# Design review: a nanobody against bacterial 8-oxo-dGTP diphosphatase

Target, 8-oxo-dGTP diphosphatase: MKHTGTSIIFHNSKQQVLLMLRDNIPTIPYPGMWDLPGGHVEPGETPAECIAREMMEEIEINVEGCTLFRSYDFSDRTEYVFLKQAELNIEEIVLHEGEMLRWFSRSDVENTELAYGFNLVVSDFFAALNP

Starting nanobody, numbered sequentially along the chain: EVQLVESGGGLVQPGGSLTLSCAASGFTFSDYSMAWYRQAPGKKRELVAYIFSSGFTFYMKSVKGRFTISRDNAKNSVYLQMNSLRAEDTAVYYCAAVSSDTNRKYWGQGTLVTVSS

In silico complex, binder last:
């Protein structure tokens, strides 16, 4: 059964994107891999409401002002990907889920296999941002 | 200059109710998200409730169903209605204005809530 997911690309003035290192435990998908922050849409929730809730739950970050970048129809899910330009100081972020956060440049991402097929998504973002 | 002034703290018995208020100035209030944090003795400051500029609300699990955050943009004020208070709710409560661009927080001075028999 396909589910609906949301994720968000935070990007900064240095053209970096924020990724989250997934817990390295065998009971979850893609353990120990880098991921975009996000989560599943709950019944009665819009994708925009979902990403706002998930960011408060996971990292306590207000994502007001985010915009829909694209939706992706993967085999397992429809994924709504949002954008938010933000200058976040990782040391000040309260992290409730995942192992760590890190800013990645375009070249960093090109050298990293991301969870859930997100290499395509982030590549599309960098192509749209600047050739 | 951003200023946030909390009021309404005090001593209350378990099961009681209390309303906290926060008056804000020095910024365009309707453009900011507002939050209540608390810090119990020997503990880290923690989020309690959050109200987005849109009016959407978020509560930590420990207070959901007991506390209600609200805002009045005409009065540049945010409120926390606290019901069914428990001893573990004893803390200094802080009002915060939150920048969505950087997650920077501007803090009030705090108001003490003590829940005791």

Every structure and binding outcome here is a computed prediction, not a measurement.

## 1. Ser53Glu

Binder Ser53, in CDR2, hydrogen-bonds to target Glu64 through both backbone and side chain. The predicted effect of Ser53Glu on binding is strongly unfavorable, so the starting design remains the reference. The mutant yields no reliable pose, but repulsion between the two carboxylates is a plausible cause.

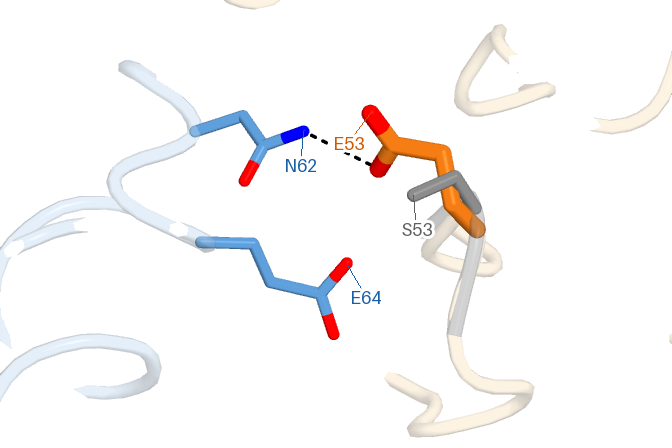
Ser53Glu beside target Asn62 and Glu64, with the old side chain gray, the new one orange and target residues blue. The close-ups each come from a single predicted structure, whose polar contacts are dashed; the description keeps to bonds found in a majority of the models.

## 2. Ser53Met

Ser53Met removes the same hydroxyl that bonds to target Glu64. Predicted affinity is about flat, and the swap is not kept. Methionine retains the backbone hydrogen bond and rests against Glu64, which suggests that an uncharged contact can stand in for the side-chain bond.

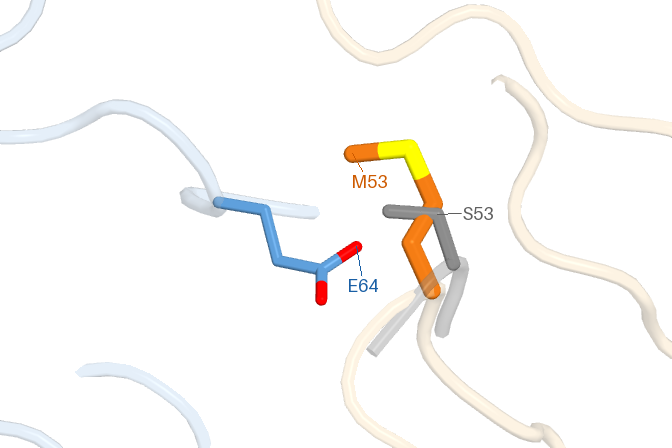
Ser53Met beside target Glu64.

## 3. Phe56Met and Ser100Ala

This mutant changes binder Phe56 in CDR2, which has no consistent target contact, and Ser100 in CDR3, which only grazes target Asn62, Glu64 and Lys84. With Phe56Met and Ser100Ala, the binder is predicted to bind more tightly, and the pair enters the reference.

Binder Met56 lies against target Glu49, Ala52 and Arg53 on a helix. Ala100 contacts target Glu64 and makes a backbone hydrogen bond to Lys84, while binder Asn103 now touches target Asn62 and bonds to its backbone. Either loop may fit better, so neither swap can take the credit alone.

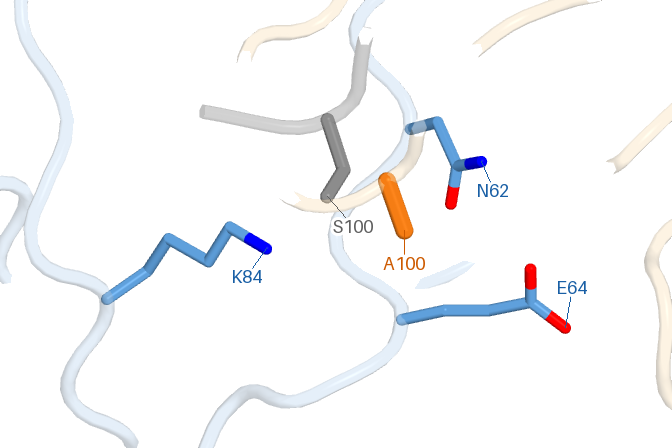
Ser100Ala with target Asn62, Glu64 and Lys84.

## 4. Ser99Asp

Binder Ser99, in CDR3, makes no lasting contact with the target. According to the prediction, the Ser99Asp mutant binds better than the reference, and the swap is carried forward. Aspartate makes no lasting contact either, so the contacts do not explain the gain.

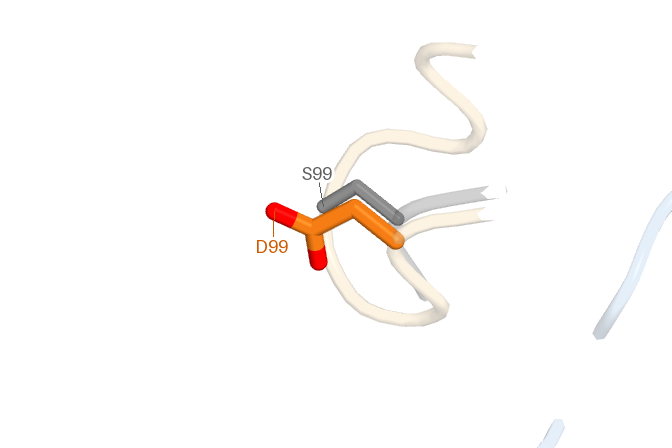
Ser99Asp, with no target residue near enough to draw.

## 5. Phe52Lys

Binder Phe52, in CDR2, sits against target Ala52, Met56, Asn62 and Glu64. The computed effect of Phe52Lys on binding is strongly unfavorable, and the reference stands. No dependable pose emerges. A flexible, charged chain is probably a poor substitute for a ring covering this partly nonpolar patch.

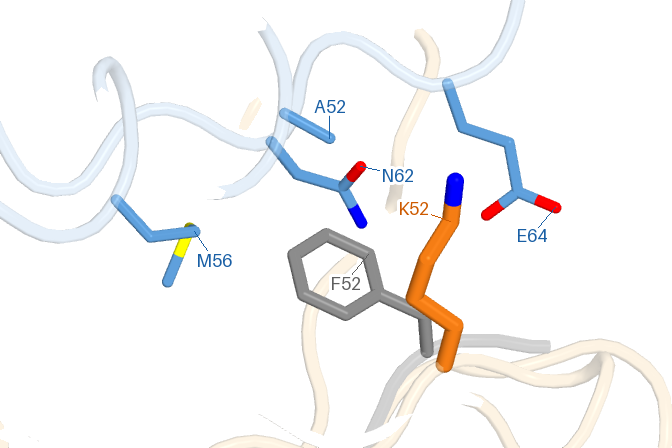
Phe52Lys with target Ala52, Met56, Asn62 and Glu64.

## 6. Phe52Thr

Phe52Thr puts a small, branched residue in place of the ring spanning that patch. Predicted affinity goes down, and Phe52 stays.

Threonine touches only target Asn62, and the pose shifts. Binder Ser33 and the Ser53 backbone lose hydrogen bonds to target Glu64, and Tyr50 loses its bond to Asn62. New bonds from binder Ser54 to target Glu64, and between the backbones of binder Asp101 and target Glu87, apparently fall short of compensating.

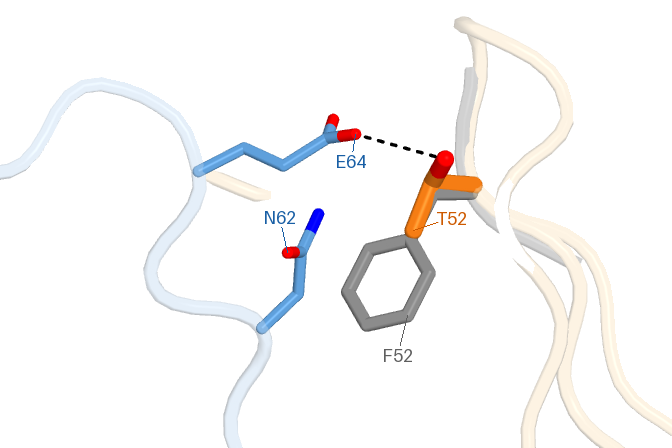
Phe52Thr with target Asn62 and Glu64, the old binder overlaid on the new pose.

## 7. Asn103Gln

Binder Asn103, in CDR3, contacts target Ile61 and Asn62 and hydrogen-bonds to the Asn62 backbone. With Asn103Gln, the modelled binder holds the target more tightly and becomes the reference.

Glutamine keeps the Ile61 contact and the hydrogen bond, while binder Ala100 takes over the packing against Asn62. The extra methylene may let the loop settle without giving up the amide's bond.

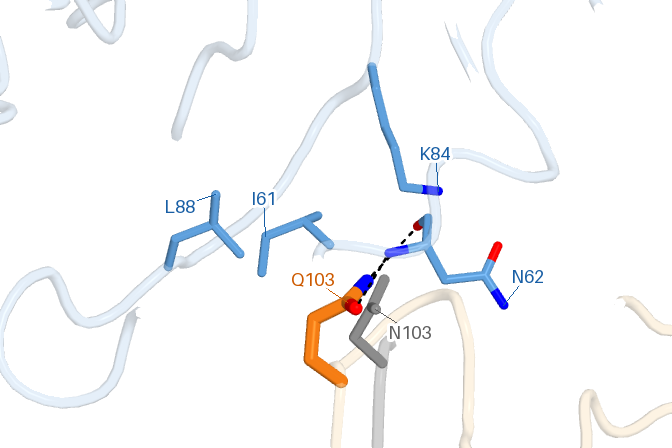
Asn103Gln with target Ile61, Asn62, Lys84 and Leu88.

## 8. Phe52Arg

Phe52Arg replaces the ring that touches target Ala52, Met56, Asn62 and Glu64 with a long cation. The mutant is predicted to bind far worse than the reference and is dropped.

Arginine contacts only Glu64. Binder Ser54 loses its backbone bond to that residue, and binder Met56 leaves target Arg53. The lost packing likely outweighs a new salt bridge between binder Asp101 and target Lys84.

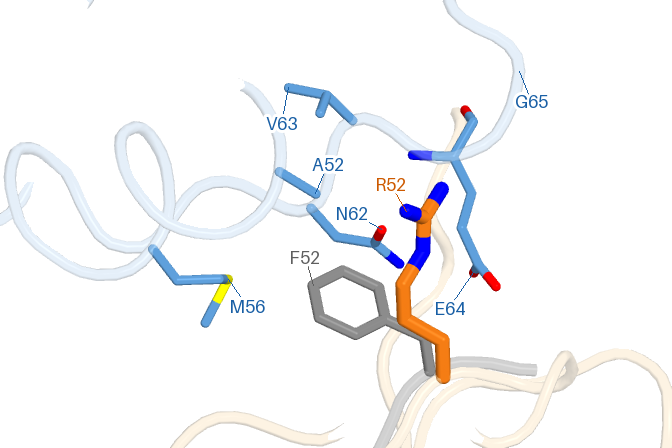
Phe52Arg with target Ala52, Met56, Asn62, Val63, Glu64 and Gly65.

## 9. Gln103Trp

Binder Gln103 rests on target Ile61 and bonds to the Asn62 backbone. The predicted effect of Gln103Trp on binding is strongly unfavorable, so glutamine stays.

Tryptophan keeps both interactions and adds packing against target Asn62, Lys84, Ala86 and Leu88. However, binder Ala100 loses its Asn62 contact and Lys84 bond, and binder Ser33 loses its bond to Glu64. The bulky indole seems to win its contacts at the expense of others.

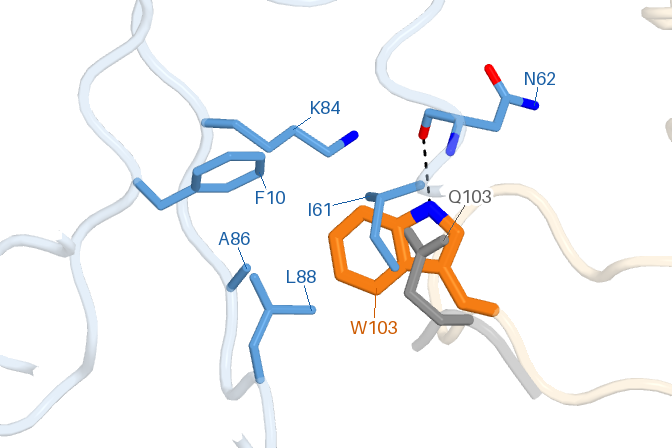
Gln103Trp with target Phe10, Ile61, Asn62, Lys84, Ala86 and Leu88.

## 10. Phe52Asn and Phe58His

Two CDR2 rings change together: Phe52, on target Ala52, Met56, Asn62 and Glu64, and Phe58, on target Arg53, Met56 and Glu57. With Phe52Asn and Phe58His, computed affinity falls sharply, and neither swap is kept.

Asn52 reaches only Glu64, His58 keeps target Met56 and Glu57, and binder Ser54 loses its backbone bond to Glu64. Reduced nonpolar cover of the helix is a likely cause, though this mutant cannot apportion the loss.

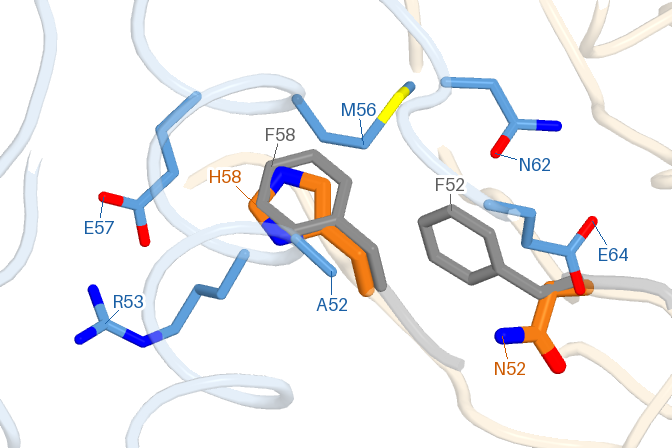
Phe52Asn and Phe58His with target Ala52, Arg53, Met56, Glu57, Asn62 and Glu64.

## 11. Gln103Met

Gln103Met removes the amide that bonds to the target's Asn62 backbone beside Ile61. The binder is predicted to bind far less tightly, and the reference is unchanged.

Methionine touches target Ile61, Lys84 and Leu88 but lacks the hydrogen bond. As with tryptophan, binder Ala100 comes off Asn62, suggesting that position 103 matters for how CDR3 sits as well as for its own bond.

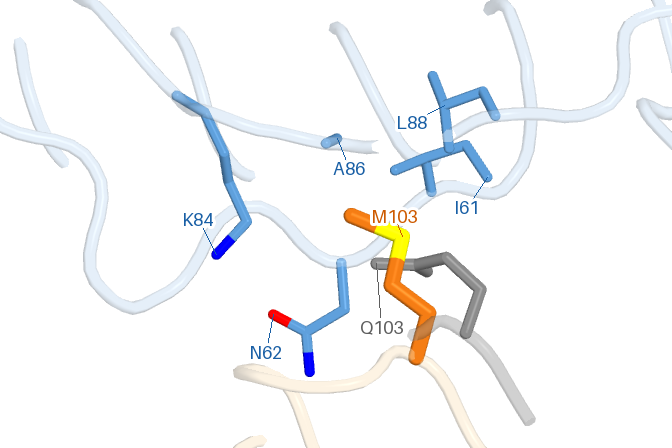
Gln103Met with target Ile61, Asn62, Lys84, Ala86 and Leu88.

## 12. Phe52Leu and Ser54Tyr

Binder Phe52 bridges the target's helix and adjoining loop, and the Ser54 backbone bonds to target Glu64. According to the prediction, the mutant carrying Phe52Leu and Ser54Tyr binds far worse than the reference, so it is set aside.

Both new side chains touch only Glu64, and the backbone bond disappears, although binder Asp101 gains a salt bridge to target Lys84. Leucine may lack the ring's reach, or tyrosine may crowd the loop; their effects are not separated.

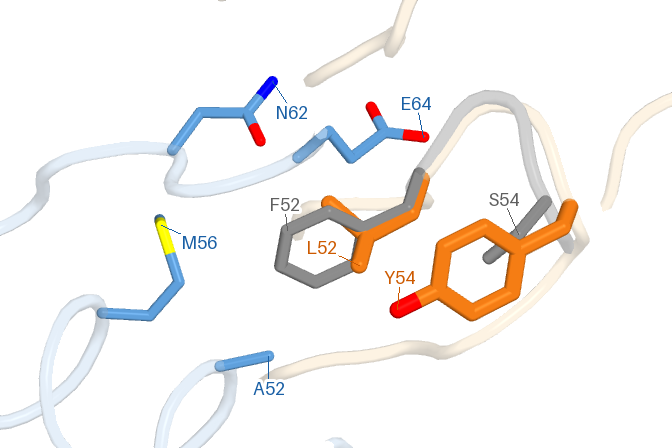
Phe52Leu and Ser54Tyr with target Ala52, Met56, Asn62 and Glu64.

## 13. Phe58Pro

Binder Phe58 lies along target Arg53, Met56 and Glu57. The modelled effect of Phe58Pro on binding is unfavorable, and phenylalanine stays.

Proline keeps the latter two contacts but misses Arg53, and binder Gln103 loses its contact with target Ile61. A new backbone bond from binder Tyr59 to target Glu57 apparently does not repay the lost packing.

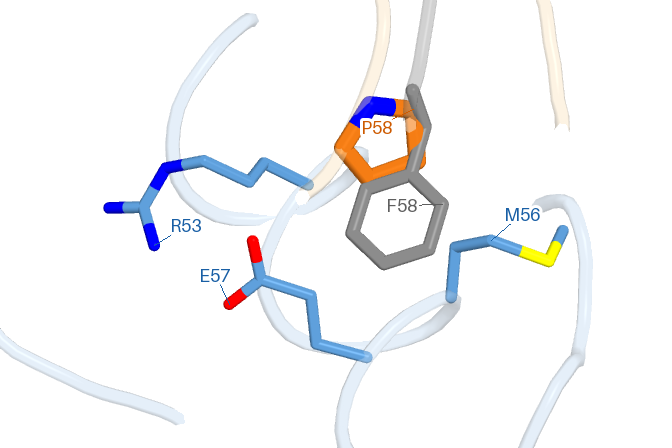
Phe58Pro with target Arg53, Met56 and Glu57.

## 14. Phe52Lys

Phe52Lys recurs, now with Gln103 present, again replacing the ring on target Ala52, Met56, Asn62 and Glu64. Predicted affinity drops steeply, and the reference holds. Once more there is no trustworthy pose, so the CDR3 change does not seem to relieve the dependence on this ring.

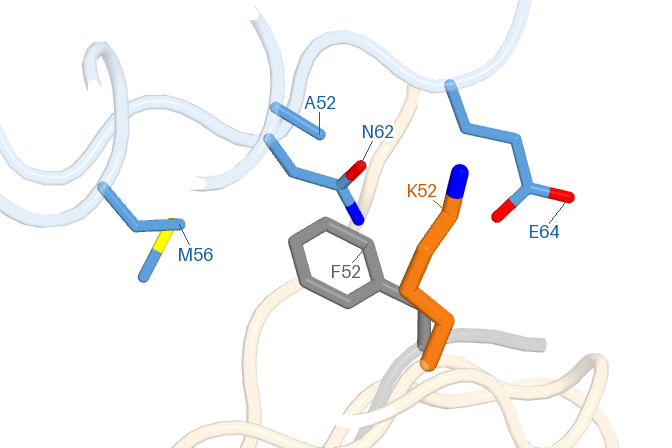
Phe52Lys with target Ala52, Met56, Asn62 and Glu64.

## 15. Phe52Asn

Phe52Asn, this time alone, exchanges the ring on that same patch for a short amide. The binder is expected to bind far less tightly, and the swap is discarded.

Asparagine contacts only target Glu64, binder Ser54 loses its backbone bond there, and binder Met56 parts from target Arg53. This swap suffices for a large loss, probably through missing packing, which leaves the effect of Phe58His unknown.

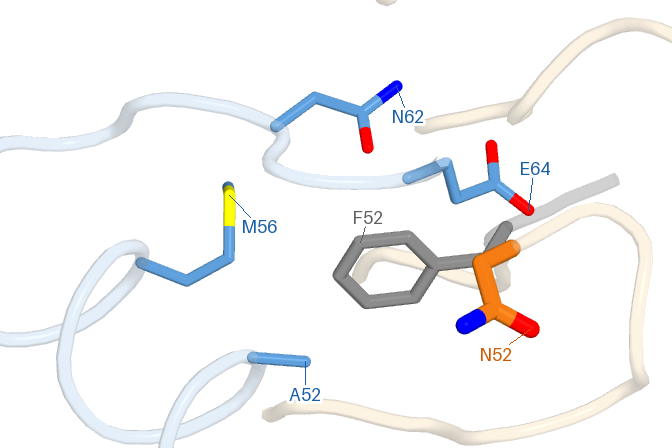
Phe52Asn with target Ala52, Met56, Asn62 and Glu64.

## 16. Ser53Asp

Ser53Asp alters the serine that bonds to target Glu64 through backbone and hydroxyl. The prediction has this mutant binding far worse than the reference, which is retained.

Aspartate places its negative charge close to Glu64. Binder Ser33 loses its bond to that residue, Ser54 trades its backbone bond for a side-chain one, and binder Met56 loses target Arg53. Charge repulsion would explain why both acids fare badly here while methionine is tolerated.

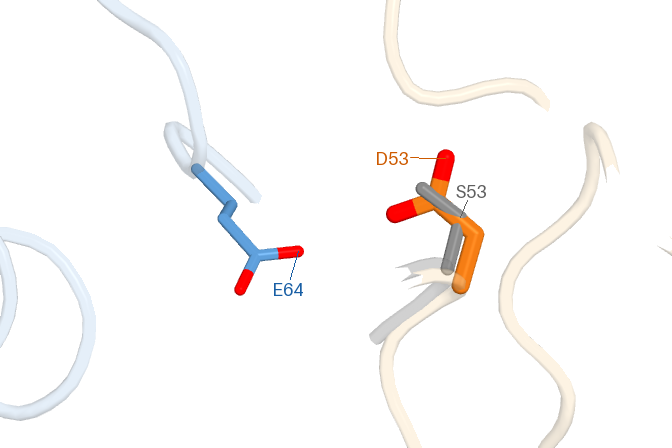
Ser53Asp beside target Glu64.

## 17. Phe58Asn

Phe58Asn replaces the ring lying on target Arg53, Met56 and Glu57. Its predicted effect on binding is unfavorable, and it is not adopted. Asparagine reaches only target Met56, while binder Ser54 gains a bond to Glu64. Like proline, it probably covers too little of the helix.

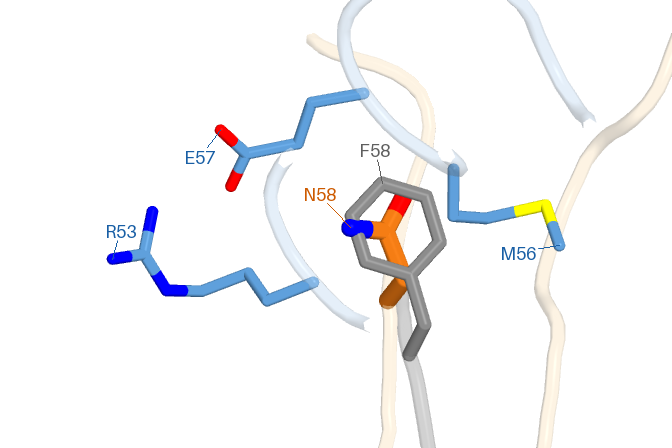
Phe58Asn with target Arg53, Met56 and Glu57.

## What the predictions favor

The best design is mutant 7, which carries Phe56Met, Ser99Asp, Ser100Ala and Asn103Gln. It is predicted to bind far better than the start, with a confidently modelled interface.

Final sequence: EVQLVESGGGLVQPGGSLTLSCAASGFTFSDYSMAWYRQAPGKKRELVAYIFSSGMTFYMKSVKGRFTISRDNAKNSVYLQMNSLRAEDTAVYYCAAVDADTQRKYWGQGTLVTVSS

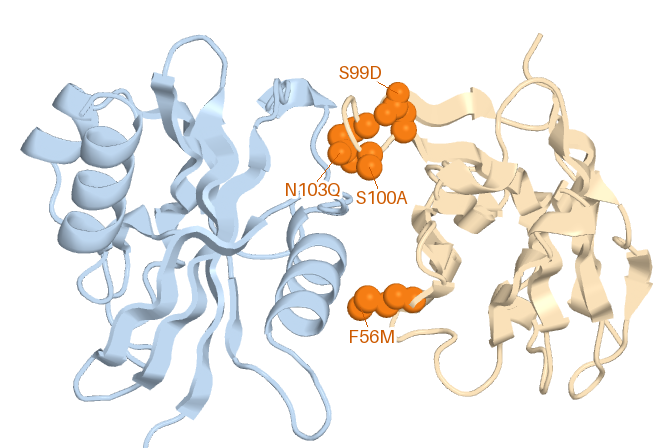
The final complex, with the target pale blue, the binder pale orange and side chains that differ from the start as orange spheres.

Against the target helix, the predictions favor broad nonpolar side chains: Phe52 above all, then Phe58, with Tyr50 joining them around target Met56. Binder Met56 extends this cover, though its benefit is seen only together with Ala100.

Along the adjoining target loop, they favor neutral hydrogen-bonding groups. Binder Ser33, Ser53 and Ser54 hold Glu64, while Ser33, Tyr50 and Gln103 bond to Asn62, and framework Leu47 rests against target Glu60. In CDR3 they favor glutamine at 103 alongside the small Ala100, and aspartate at 99 for reasons the contacts do not reveal.

They disfavor acids at 53, loss of the ring at 52, small replacements at 58 and large hydrophobic residues at 103, even when these touch more of the target.